# Mutating a nanobody against an Actinotalea SurA N-terminal domain-containing protein

The target is a SurA N-terminal domain-containing protein from Actinotalea.

Target sequence: MRVRTAAAVAAATTTAMLVAGCSTTPGAAAVVEGRTITQSTLDAAQQDLAPIFQGVDARTVLVGLIVAPYFLEAAAENGVAVSEEQAVEVVNQGLAESGQELPELSEGALEVLRFSLASQSLQQLEDAPAIISEVEAEIFEADVTINPRYGELDPETGQITAETLPWLHVGE

Starting nanobody, numbered sequentially: QVQLVETGGGLVQPGGSLRLSCTASGFIFQLSAMTWYRQAPGKQRELVAVIGLFGSRTNYTDSVRGRFTISRDNTKNMVYLQMNSLKPEDTAVYYCNVDNSDSWGQGTQVTVSS

Folding the sequences together gives this model.
Amino acid sequence: MRVRTAAAVAAATTTAMLVAGCSTTPGAAAVVEGRTITQSTLDAAQQDLAPIFQGVDARTVLVGLIVAPYFLEAAAENGVAVSEEQAVEVVNQGLAESGQELPELSEGALEVLRFSLASQSLQQLEDAPAIISEVEAEIFEADVTINPRYGELDPETGQITAETLPWLHVGE
Amino acid sequence: QVQLVETGGGLVQPGGSLRLSCTASGFIFQLSAMTWYRQAPGKQRELVAVIGLFGSRTNYTDSVRGRFTISRDNTKNMVYLQMNSLKPEDTAVYYCNVDNSDSWGQGTQVTVSS
């Protein structure tokens, strides 16, 4: 016997009541300093990135979408900005070597690819440690809310996990 | 899928040093936290060290704190464990891992013996 009242409002699962009580922005995967990352954006990005990054999961892509703007800004500030065209070109070269054609990529997938290139370019700079440390500080100071369906943000690692590593709080 | 290759183990005297390396592929390395585990004979695998995705946030189990240092190179998709002041109790097979995945490499044997 199904509970029809909750299902009609919340996509036909009993967990819909939990989602409705958790957010003023329905369908959010995360909110970063007021910027909403929607579940549909995350899903499209994961689908597009799966052929490029074998086995990529939603949590990893979500972290990428959270951190990418910070790395892209740092890359631009340090003279190594990455355009969408550059990211597509690099992926096309890799896929051409395997005989595959790149499908049209969603905005979120392009942002993660741009992040990957920006991160690599920043790390080749002479002052990379200082630059990366500042980017990390900005990310950890940011107001980030993660939809619980993806797990919990681990403040010690910056990763989204199903559970926190238990020993991180022991022996302090 | 996820592939992890550990190297750098060996036989060393107490008080000696070793540097372990882990080469990783099959996932977005720059977006993953990395860990080192070890398993001594007849014991369960235990967590040794963790490093966040940016390389600046680290933590260690108490028995290695101050002696071991975890680090990463995101341009080479590598994670390292520098092991100093080694003790016989550090004898184990050492494994790297990503996000507590079920994917494991062969590990690398570290033996500390006089």
């Amino acid at each position: 016997m199904r509970v029809r009242t909750a299902a009609a409002v919340a996509a036909a699962t009993t967990t819909a009541m939990l989602v409705a009580g958790c957010s003023t922005t329905p369908g959010a995967a995360a909110v970063v300093e007021g910027r909403t990352i929607t579940q549909s954006t995350l899903d499209a990005a994961q689908q597009d990135l799966a052929p490029i990054f074998q086995g990529v999961d939603a949590r990893t892509v979500l972290v990428g979408l959270i951190v990418a703007p910070y790395f892209l800004e740092a890359a631009a500030e340090n003279g190594v900005a990455v355009s969408e065209e550059q990211a597509v070109e690099v992926v096309n070269q890799g896929l051409a070597e395997s005989g595959q054609e790149l499908p049209e990529l969603s905005e979120g997938a392009l942002e993660v690819l741009r992040f990957s290139l920006a991160s690599q370019s920043l790390q080749q700079l002479e002052d990379a440690p200082a630059i990366i440390s500042e980017v990390e500080a900005e990310i950890f100071e940011a107001d980030v809310t993660i939809n619980p369906r993806y797990g919990e943000l681990d403040p010690e690692t910056g990763q989204i996990t199903a559970e926190t590593l238990p020993w991180l709080h022991v022996g302090e | 899928q996820v592939q992890l290759v550990e190297t750098g183990g060996g036989l060393v005297q107490p008080g000696g040093s070793l540097r372990l390396s882990c080469t990783a592929s099959g996932f977005i390395f720059q977006l993953s936290a990395m860990t080192w585990y070890r398993q001594a004979p007849g014991k369960q695998r235990e967590l040794v060290a963790v490093i966040g995705l940016f390389g600046s946030r680290t933590n260690y189990t108490d028995s290695v704190r101050g002696r071991f240092t975890i680090s990463r190179d995101n341009t080479k998709n590598m994670v390292y464990l520098q092991m100093n002041s080694l003790k016989p109790e550090d004898t184990a097979v050492y494994y790297c891992n990503v996000d507590n995945s079920d994917s494991w490499g062969q590990g690398t044997q570290v033996t500390v013996s006089s």

Every structure and outcome here comes from computational prediction of the interface, not from measurement.

## I28L/S32G

Problem: In the binder's CDR1, Ile28 rests on target Phe53, Val56 and Thr60, while Ser32 grazes target Gln159. Is I28L/S32G predicted to let the binder engage the target more strongly?

Solution: No, about as strongly, so the starting design remains the parent, the best so far. Leu28 meets target Thr60 and Val112, Gly32 has no stable partner, and binder Phe27 picks up target Phe53. These hydrophobic exchanges may roughly cancel.

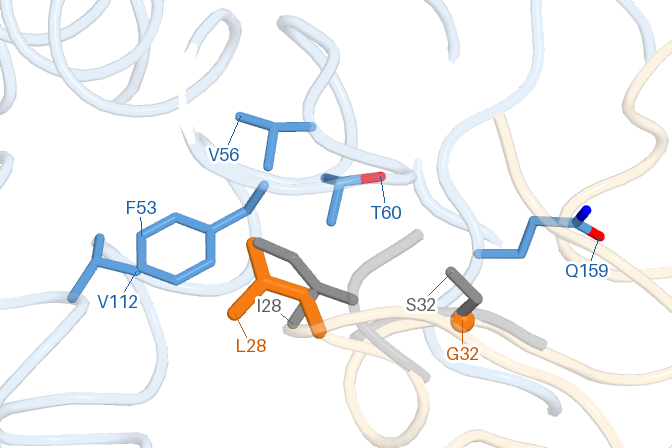
I28L/S32G, with old side chains gray, new ones orange, and target residues, including Phe53, Thr60 and Val112, blue. The close-ups each come from a single predicted structure, whose polar contacts are dashed; the description keeps to bonds found in a majority of the models.

## L53W/D99E

Problem: The binder's Leu53, in CDR2, shares a backbone hydrogen bond with target Thr157 and touches Gly158. Its Asp99, in CDR3, hydrogen-bonds to target Gln159. Is predicted complex formation favoured or disfavoured by L53W/D99E?

Solution: Disfavoured. Trp53 turns to target Val63, Val67, Glu136 and Ile139, while Glu99 sits near the similarly charged target Asp154. Both hydrogen bonds disappear, which, with charge repulsion, may outweigh the new packing.

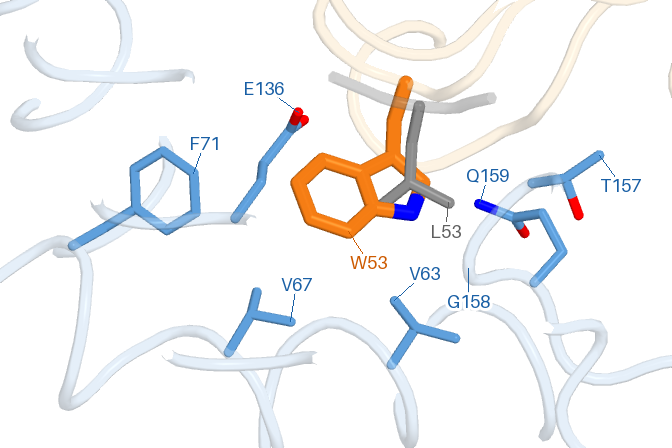
L53W with target Val63, Val67, Glu136 and Thr157.

## G52K

Problem: Gly52, in the binder's CDR2, lies lightly against target Thr157. Does G52K improve predicted recognition of the target?

Solution: No, recognition worsens sharply, and the model cannot place the binder reliably. A long, charged side chain probably does not fit where glycine has none.

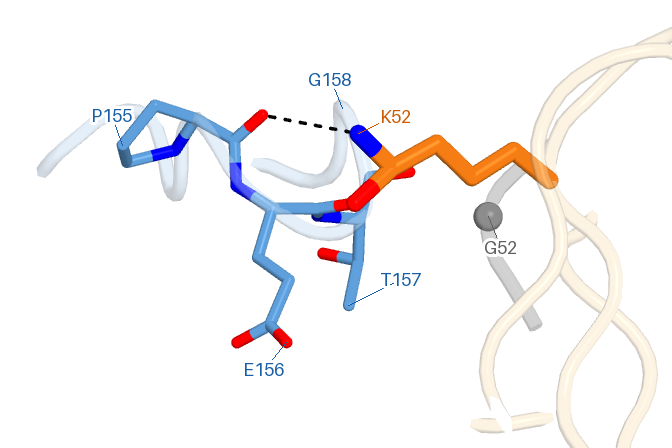
G52K beside target Pro155 through Gly158.

## S32G/F54Y

Problem: Binder Ser32 skims target Gln159, and CDR2's Phe54 nestles among target Phe71, Glu136, Ile139 and Phe140. Should we expect S32G/F54Y to strengthen engagement?

Solution: No, predicted engagement is far weaker, with no dependable binding arrangement. S32G was tolerated alongside I28L, so suspicion falls on tyrosine's hydroxyl entering a largely hydrophobic pocket, though F54Y is not tested alone.

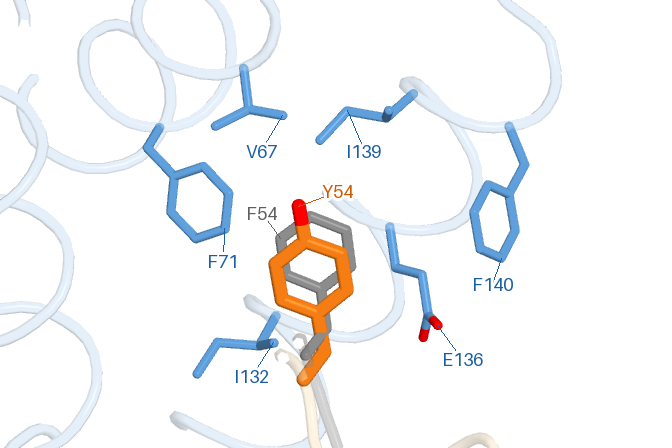
F54Y with target Phe71, Glu136, Ile139 and Phe140.

## F27T

Problem: Phe27, in the binder's CDR1, only brushes target Gln54. Does F27T favour or disfavour the modelled complex?

Solution: It favours it, and this variant becomes the parent. Thr27 merely grazes target Phe53, but binder Gln30 gains a hydrogen bond to target Ser116, and binder Phe54 reaches target Val67. Removing an underused ring may let the loops settle better.

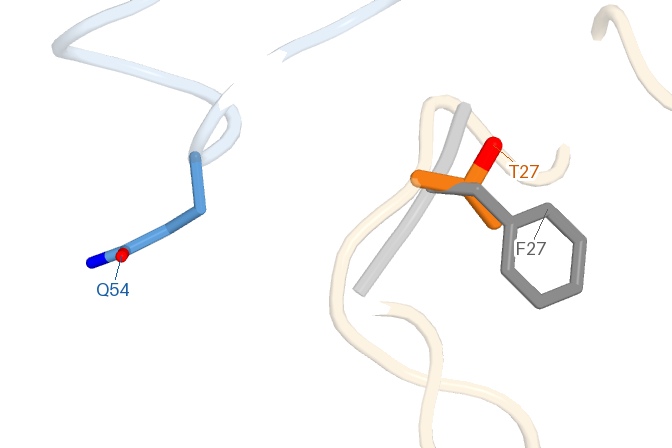
F27T near target Gln54.

## Q30T/N59F

Problem: The binder's Gln30, in CDR1, leans on target Phe115 and hydrogen-bonds to Ser116. Its Asn59, in CDR2, meets target Trp167 and Leu168. Does Q30T/N59F confer better predicted recognition?

Solution: No, recognition is much worse. Thr30 scarcely reaches target Phe115, and Phe59 only skims target Glu156 and Thr157. Threonine may be too short to replace glutamine, but either mutation could be responsible.

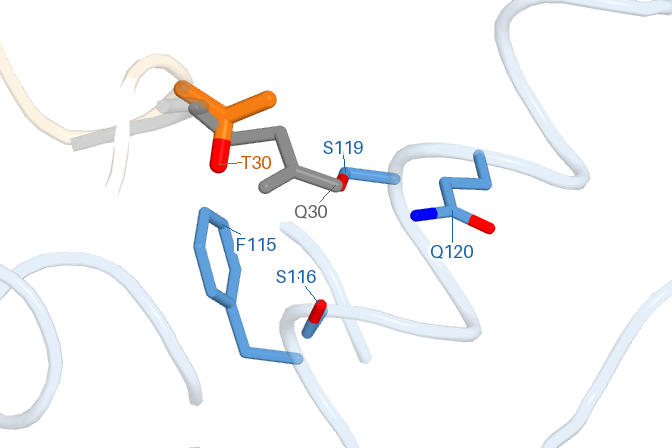
Q30T with target Phe115, Ser116, Ser119 and Gln120.

## T27V

Problem: Binder Thr27 has only a glancing contact with target Phe53. Is T27V expected to make the binder engage more strongly?

Solution: No, less strongly. Val27 finds no lasting partner, and binder Phe54 loses target Phe140. Since threonine outperforms both valine and phenylalanine, this position may prefer a polar group, although the contacts do not show why.

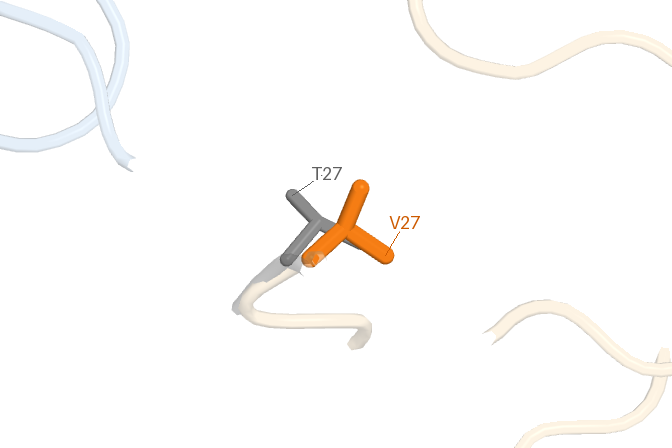
T27V, with no target residue close enough to draw.

## L53G/R57G

Problem: Binder Leu53 pairs its backbone with target Thr157. Arg57, also in CDR2, forms a salt bridge with target Glu136, hydrogen-bonds to Pro155's backbone and touches Phe140 and Glu156. Is predicted complex formation helped or hindered by L53G/R57G?

Solution: Greatly hindered, and no credible placement emerges. The glycines remove side-chain packing and the salt bridge, and probably loosen the loop as well.

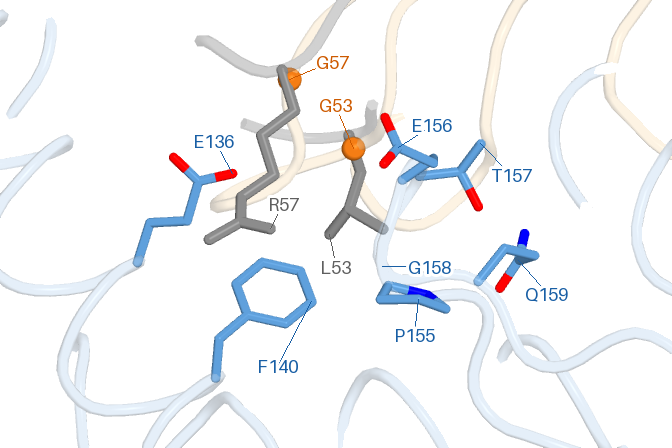
L53G/R57G laid onto the parent's pose, with target Glu136, Phe140 and Thr157.

## S32N/G52N

Problem: Binder Ser32 brushes target Gln159, and binder Gly52 brushes target Glu156 and Thr157. Does S32N/G52N improve modelled recognition?

Solution: Yes, recognition improves, and both mutations join the parent. Asn52 hydrogen-bonds to target Glu136 and rests on Thr157, while Asn32 stays marginal. A compact amide may fit where lysine cannot, though the pair shares the credit.

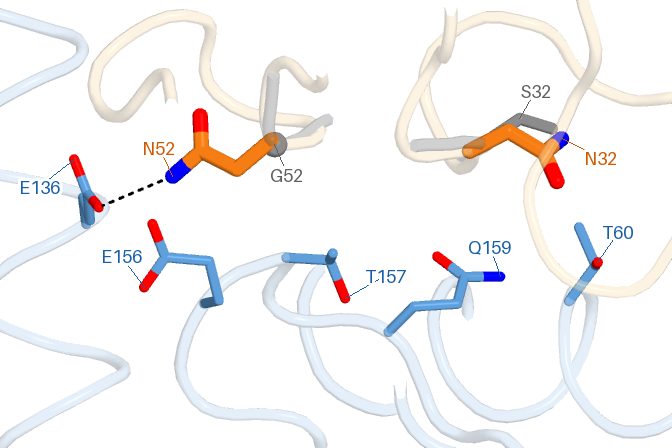
S32N/G52N with target Thr60, Glu136, Thr157 and Gln159.

## D99H

Problem: Binder Asp99 now lies against target Gln159, close to the negative charge of target Asp154. Will D99H strengthen predicted engagement?

Solution: No, it stays about the same, and the parent keeps Asp99. His99 meets target Thr157, and binder Val2, Gly26 and Thr27 take up target Gln54. However, binder Leu31 loses target Val63 and Gly64, perhaps offsetting these gains and the relief of repulsion.

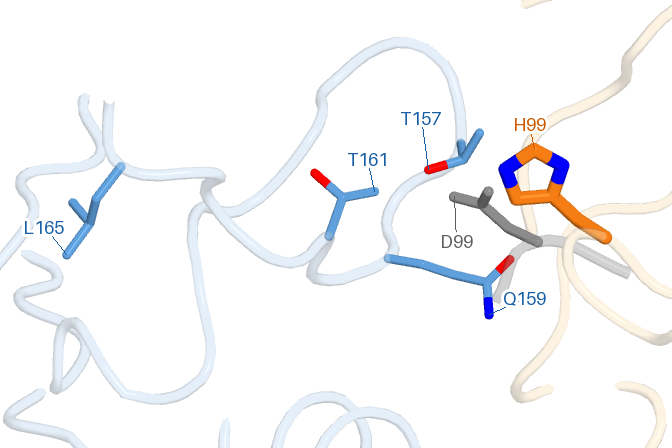
D99H with target Thr157, Gln159 and Thr161.

## L31F/N52R

Problem: The binder's Leu31, in CDR1, sits among target Thr60, Val63, Gly64 and Phe115, with a backbone hydrogen bond to Gln159. Its Asn52 hydrogen-bonds to target Glu136. Does L31F/N52R favour or disfavour the predicted complex?

Solution: It strongly disfavours it, leaving the binder's position uncertain. Both replacements are larger and may crowd their sites, and arginine echoes the poor result with lysine at 52.

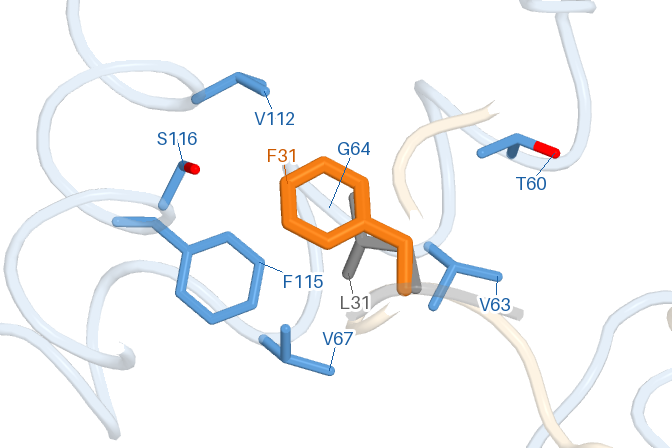
L31F with target Thr60, Val63, Gly64 and Phe115.

## L31Y/N32D

Problem: Binder Leu31 fills the space by target Val63 and Phe115, while binder Asn32 just reaches target Thr60 and Gln159. Is recognition expected to improve with L31Y/N32D?

Solution: No, it deteriorates badly, and no trustworthy complex is modelled. Another aromatic ring at 31 may again be too bulky, but the new negative charge at 32 could also contribute.

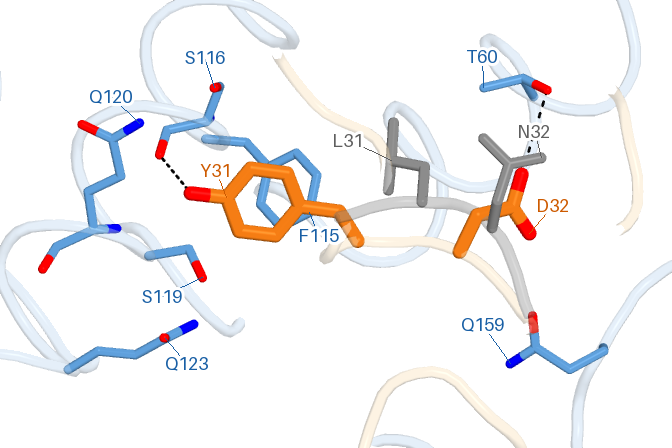
L31Y/N32D with target Thr60, Phe115 and Gln159.

## I28W/N59V

Problem: Binder Ile28 rests on target Phe53 and Val56, and binder Asn59 on target Trp167 and Leu168. Does I28W/N59V give stronger modelled engagement?

Solution: No, far weaker. Trp28 adds target Leu49, Val112 and a backbone hydrogen bond with Gln54, while Val59 moves to target Glu156 and Thr157. The binder shifts, and its Leu31 loses target Val63 and the bond to Gln159. Local gains apparently come at the expense of overall fit.

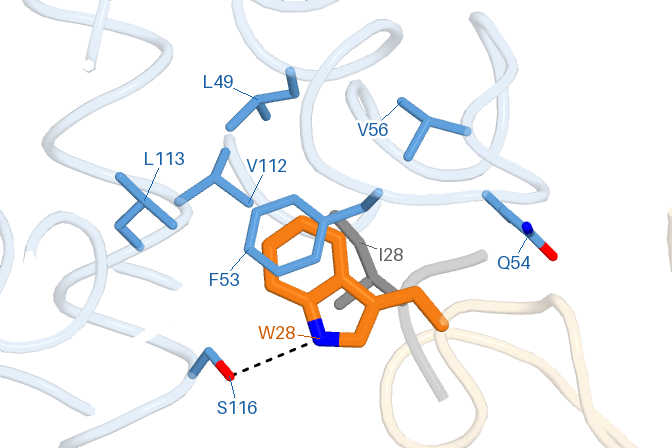
I28W with target Leu49, Phe53, Val56 and Val112.

## L31P/T58S

Problem: Binder Leu31 holds target Thr60, Val63, Gly64 and Phe115, and its backbone bonds to Gln159. Thr58, in CDR2, has no consistent partner. Is predicted complex formation favoured or disfavoured by L31P/T58S?

Solution: Heavily disfavoured. Pro31 retains only target Phe115, and Ser58 skims target Glu156 and Thr157. The binder moves, its Phe29 replacing Ile28 on target Phe53 and Val56. Proline's constrained backbone plausibly reshapes CDR1, though its effect is not isolated.

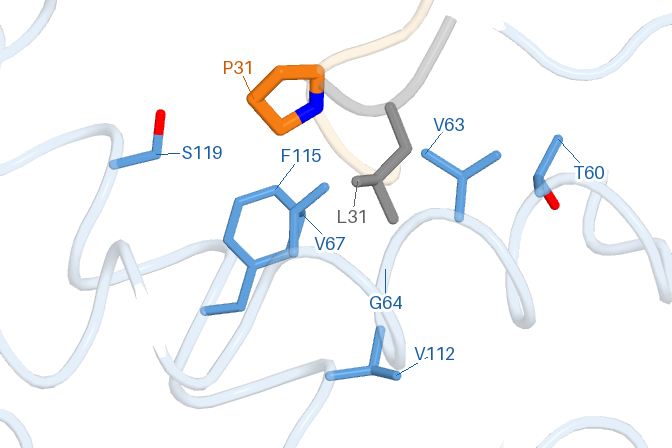
L31P with target Thr60, Val63 and Phe115.

## N52Y/D99Y

Problem: Binder Asn52 links target Glu136 and Thr157, while binder Asp99 touches target Gln159 near Asp154. Does N52Y/D99Y improve predicted recognition?

Solution: No, recognition worsens greatly. Tyr52 spreads over target Glu136, Phe140, Thr157 and Gly158, and Tyr99 hydrogen-bonds to target Asp154. Yet binder Leu53 loses its backbone bond to target Thr157, and binder Phe54 loses target Ile139. Bulk at 52 may be displacing CDR2.

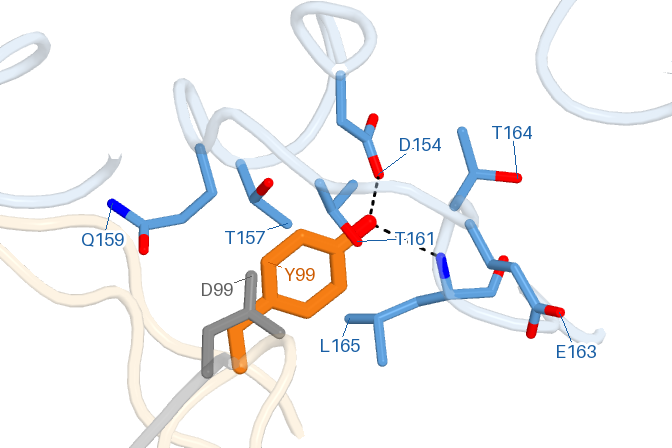
D99Y with target Asp154, Thr157, Gln159 and Thr161.

## I28V/S56D

Problem: Binder Ile28 covers target Phe53 and Val56, and CDR2's Ser56 hydrogen-bonds to target Glu136. Is I28V/S56D predicted to strengthen engagement?

Solution: No, engagement is much weaker, and the model settles on no convincing arrangement. Aspartate would put a negative charge beside target Glu136, a likely source of repulsion, while the shorter valine may also cost packing.

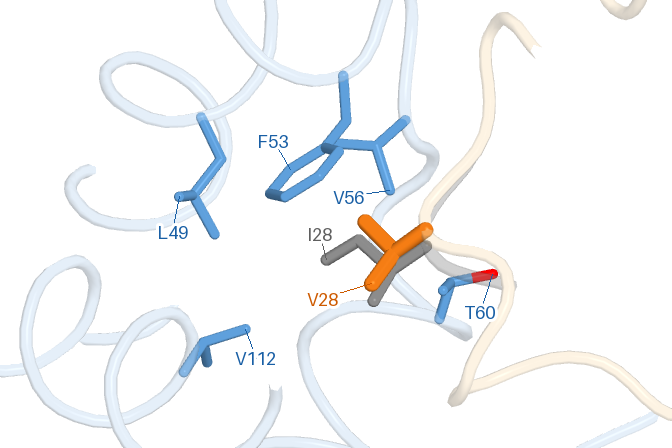
I28V with target Phe53, Val56, Thr60 and Val112.

## N32H/D99H

Problem: Binder Asn32 grazes target Thr60 and Gln159, and binder Asp99 lies on target Gln159 near Asp154. Does N32H/D99H favour or disfavour the modelled complex?

Solution: It favours it, and both mutations are kept. His32 rests on target Gly55 and His99 on target Thr157. Binder Gly26 and Thr27 hydrogen-bond to target Gln54's backbone, although binder Leu31 loses target Val63, Gly64 and its bond to Gln159. D99H alone makes little difference, so His32 probably supplies the gain, by itself or in partnership with His99.

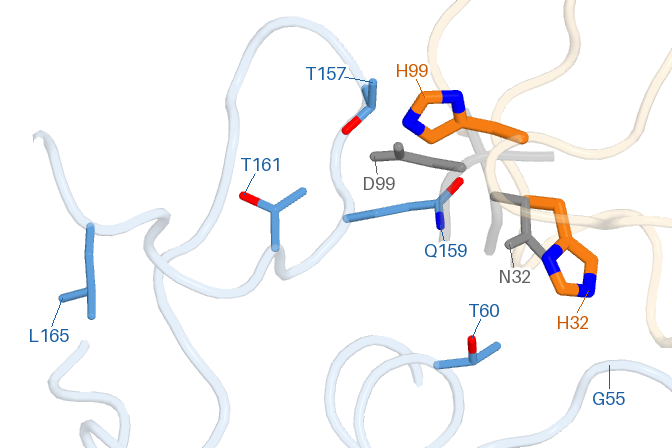
N32H/D99H with target Gly55, Thr60, Thr157 and Gln159.

## What the predictions favour

The best design carries F27T/S32H/G52N/D99H. It is predicted to bind far better than the starting nanobody, with a confidently modelled interface.

Final sequence: QVQLVETGGGLVQPGGSLRLSCTASGTIFQLHAMTWYRQAPGKQRELVAVINLFGSRTNYTDSVRGRFTISRDNTKNMVYLQMNSLKPEDTAVYYCNVHNSDSWGQGTQVTVSS

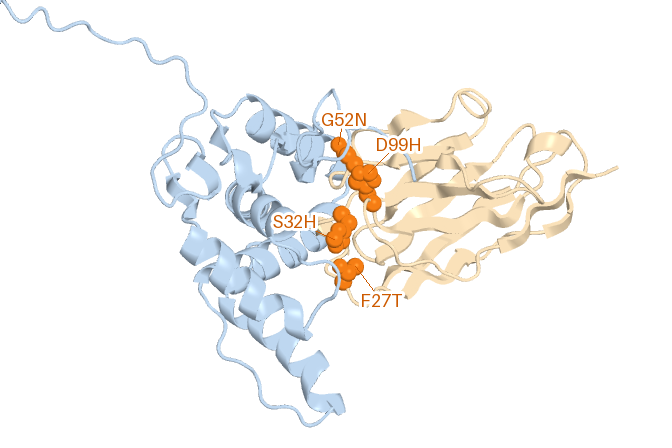
The whole complex, with the target pale blue, the binder pale orange and side chains that differ from the start as orange spheres.

In CDR2, the predictions favour hydrophobic packing beside polar bonds. Binder Phe54 occupies the pocket of target Val67, Phe71, Ile139 and Phe140. Binder Asn52, Ser56 and Arg57 supply hydrogen bonds and a positive charge to target Glu136, while binder Leu53 pairs its backbone with target Thr157.

In CDR1, they favour medium-sized aliphatic side chains at binder 28, against target Phe53 and Val56, and at 31, against target Thr60 and Phe115. Binder Gln30 provides a long polar reach to target Ser116, and small, polar threonine suits binder 27. Histidines at binder 32 and 99 work together against the target loops bearing Gly55 and Thr157.

The predictions argue against long or bulky residues at binder 52. Less certainly, because these mutations come in pairs, they discourage aromatics or proline at 31, tyrosine at 54, glycines at 53 and 57, hydrophobic replacements at 59 and negative charge near target Glu136. Added contacts do not appear to pay when they disturb the existing fit.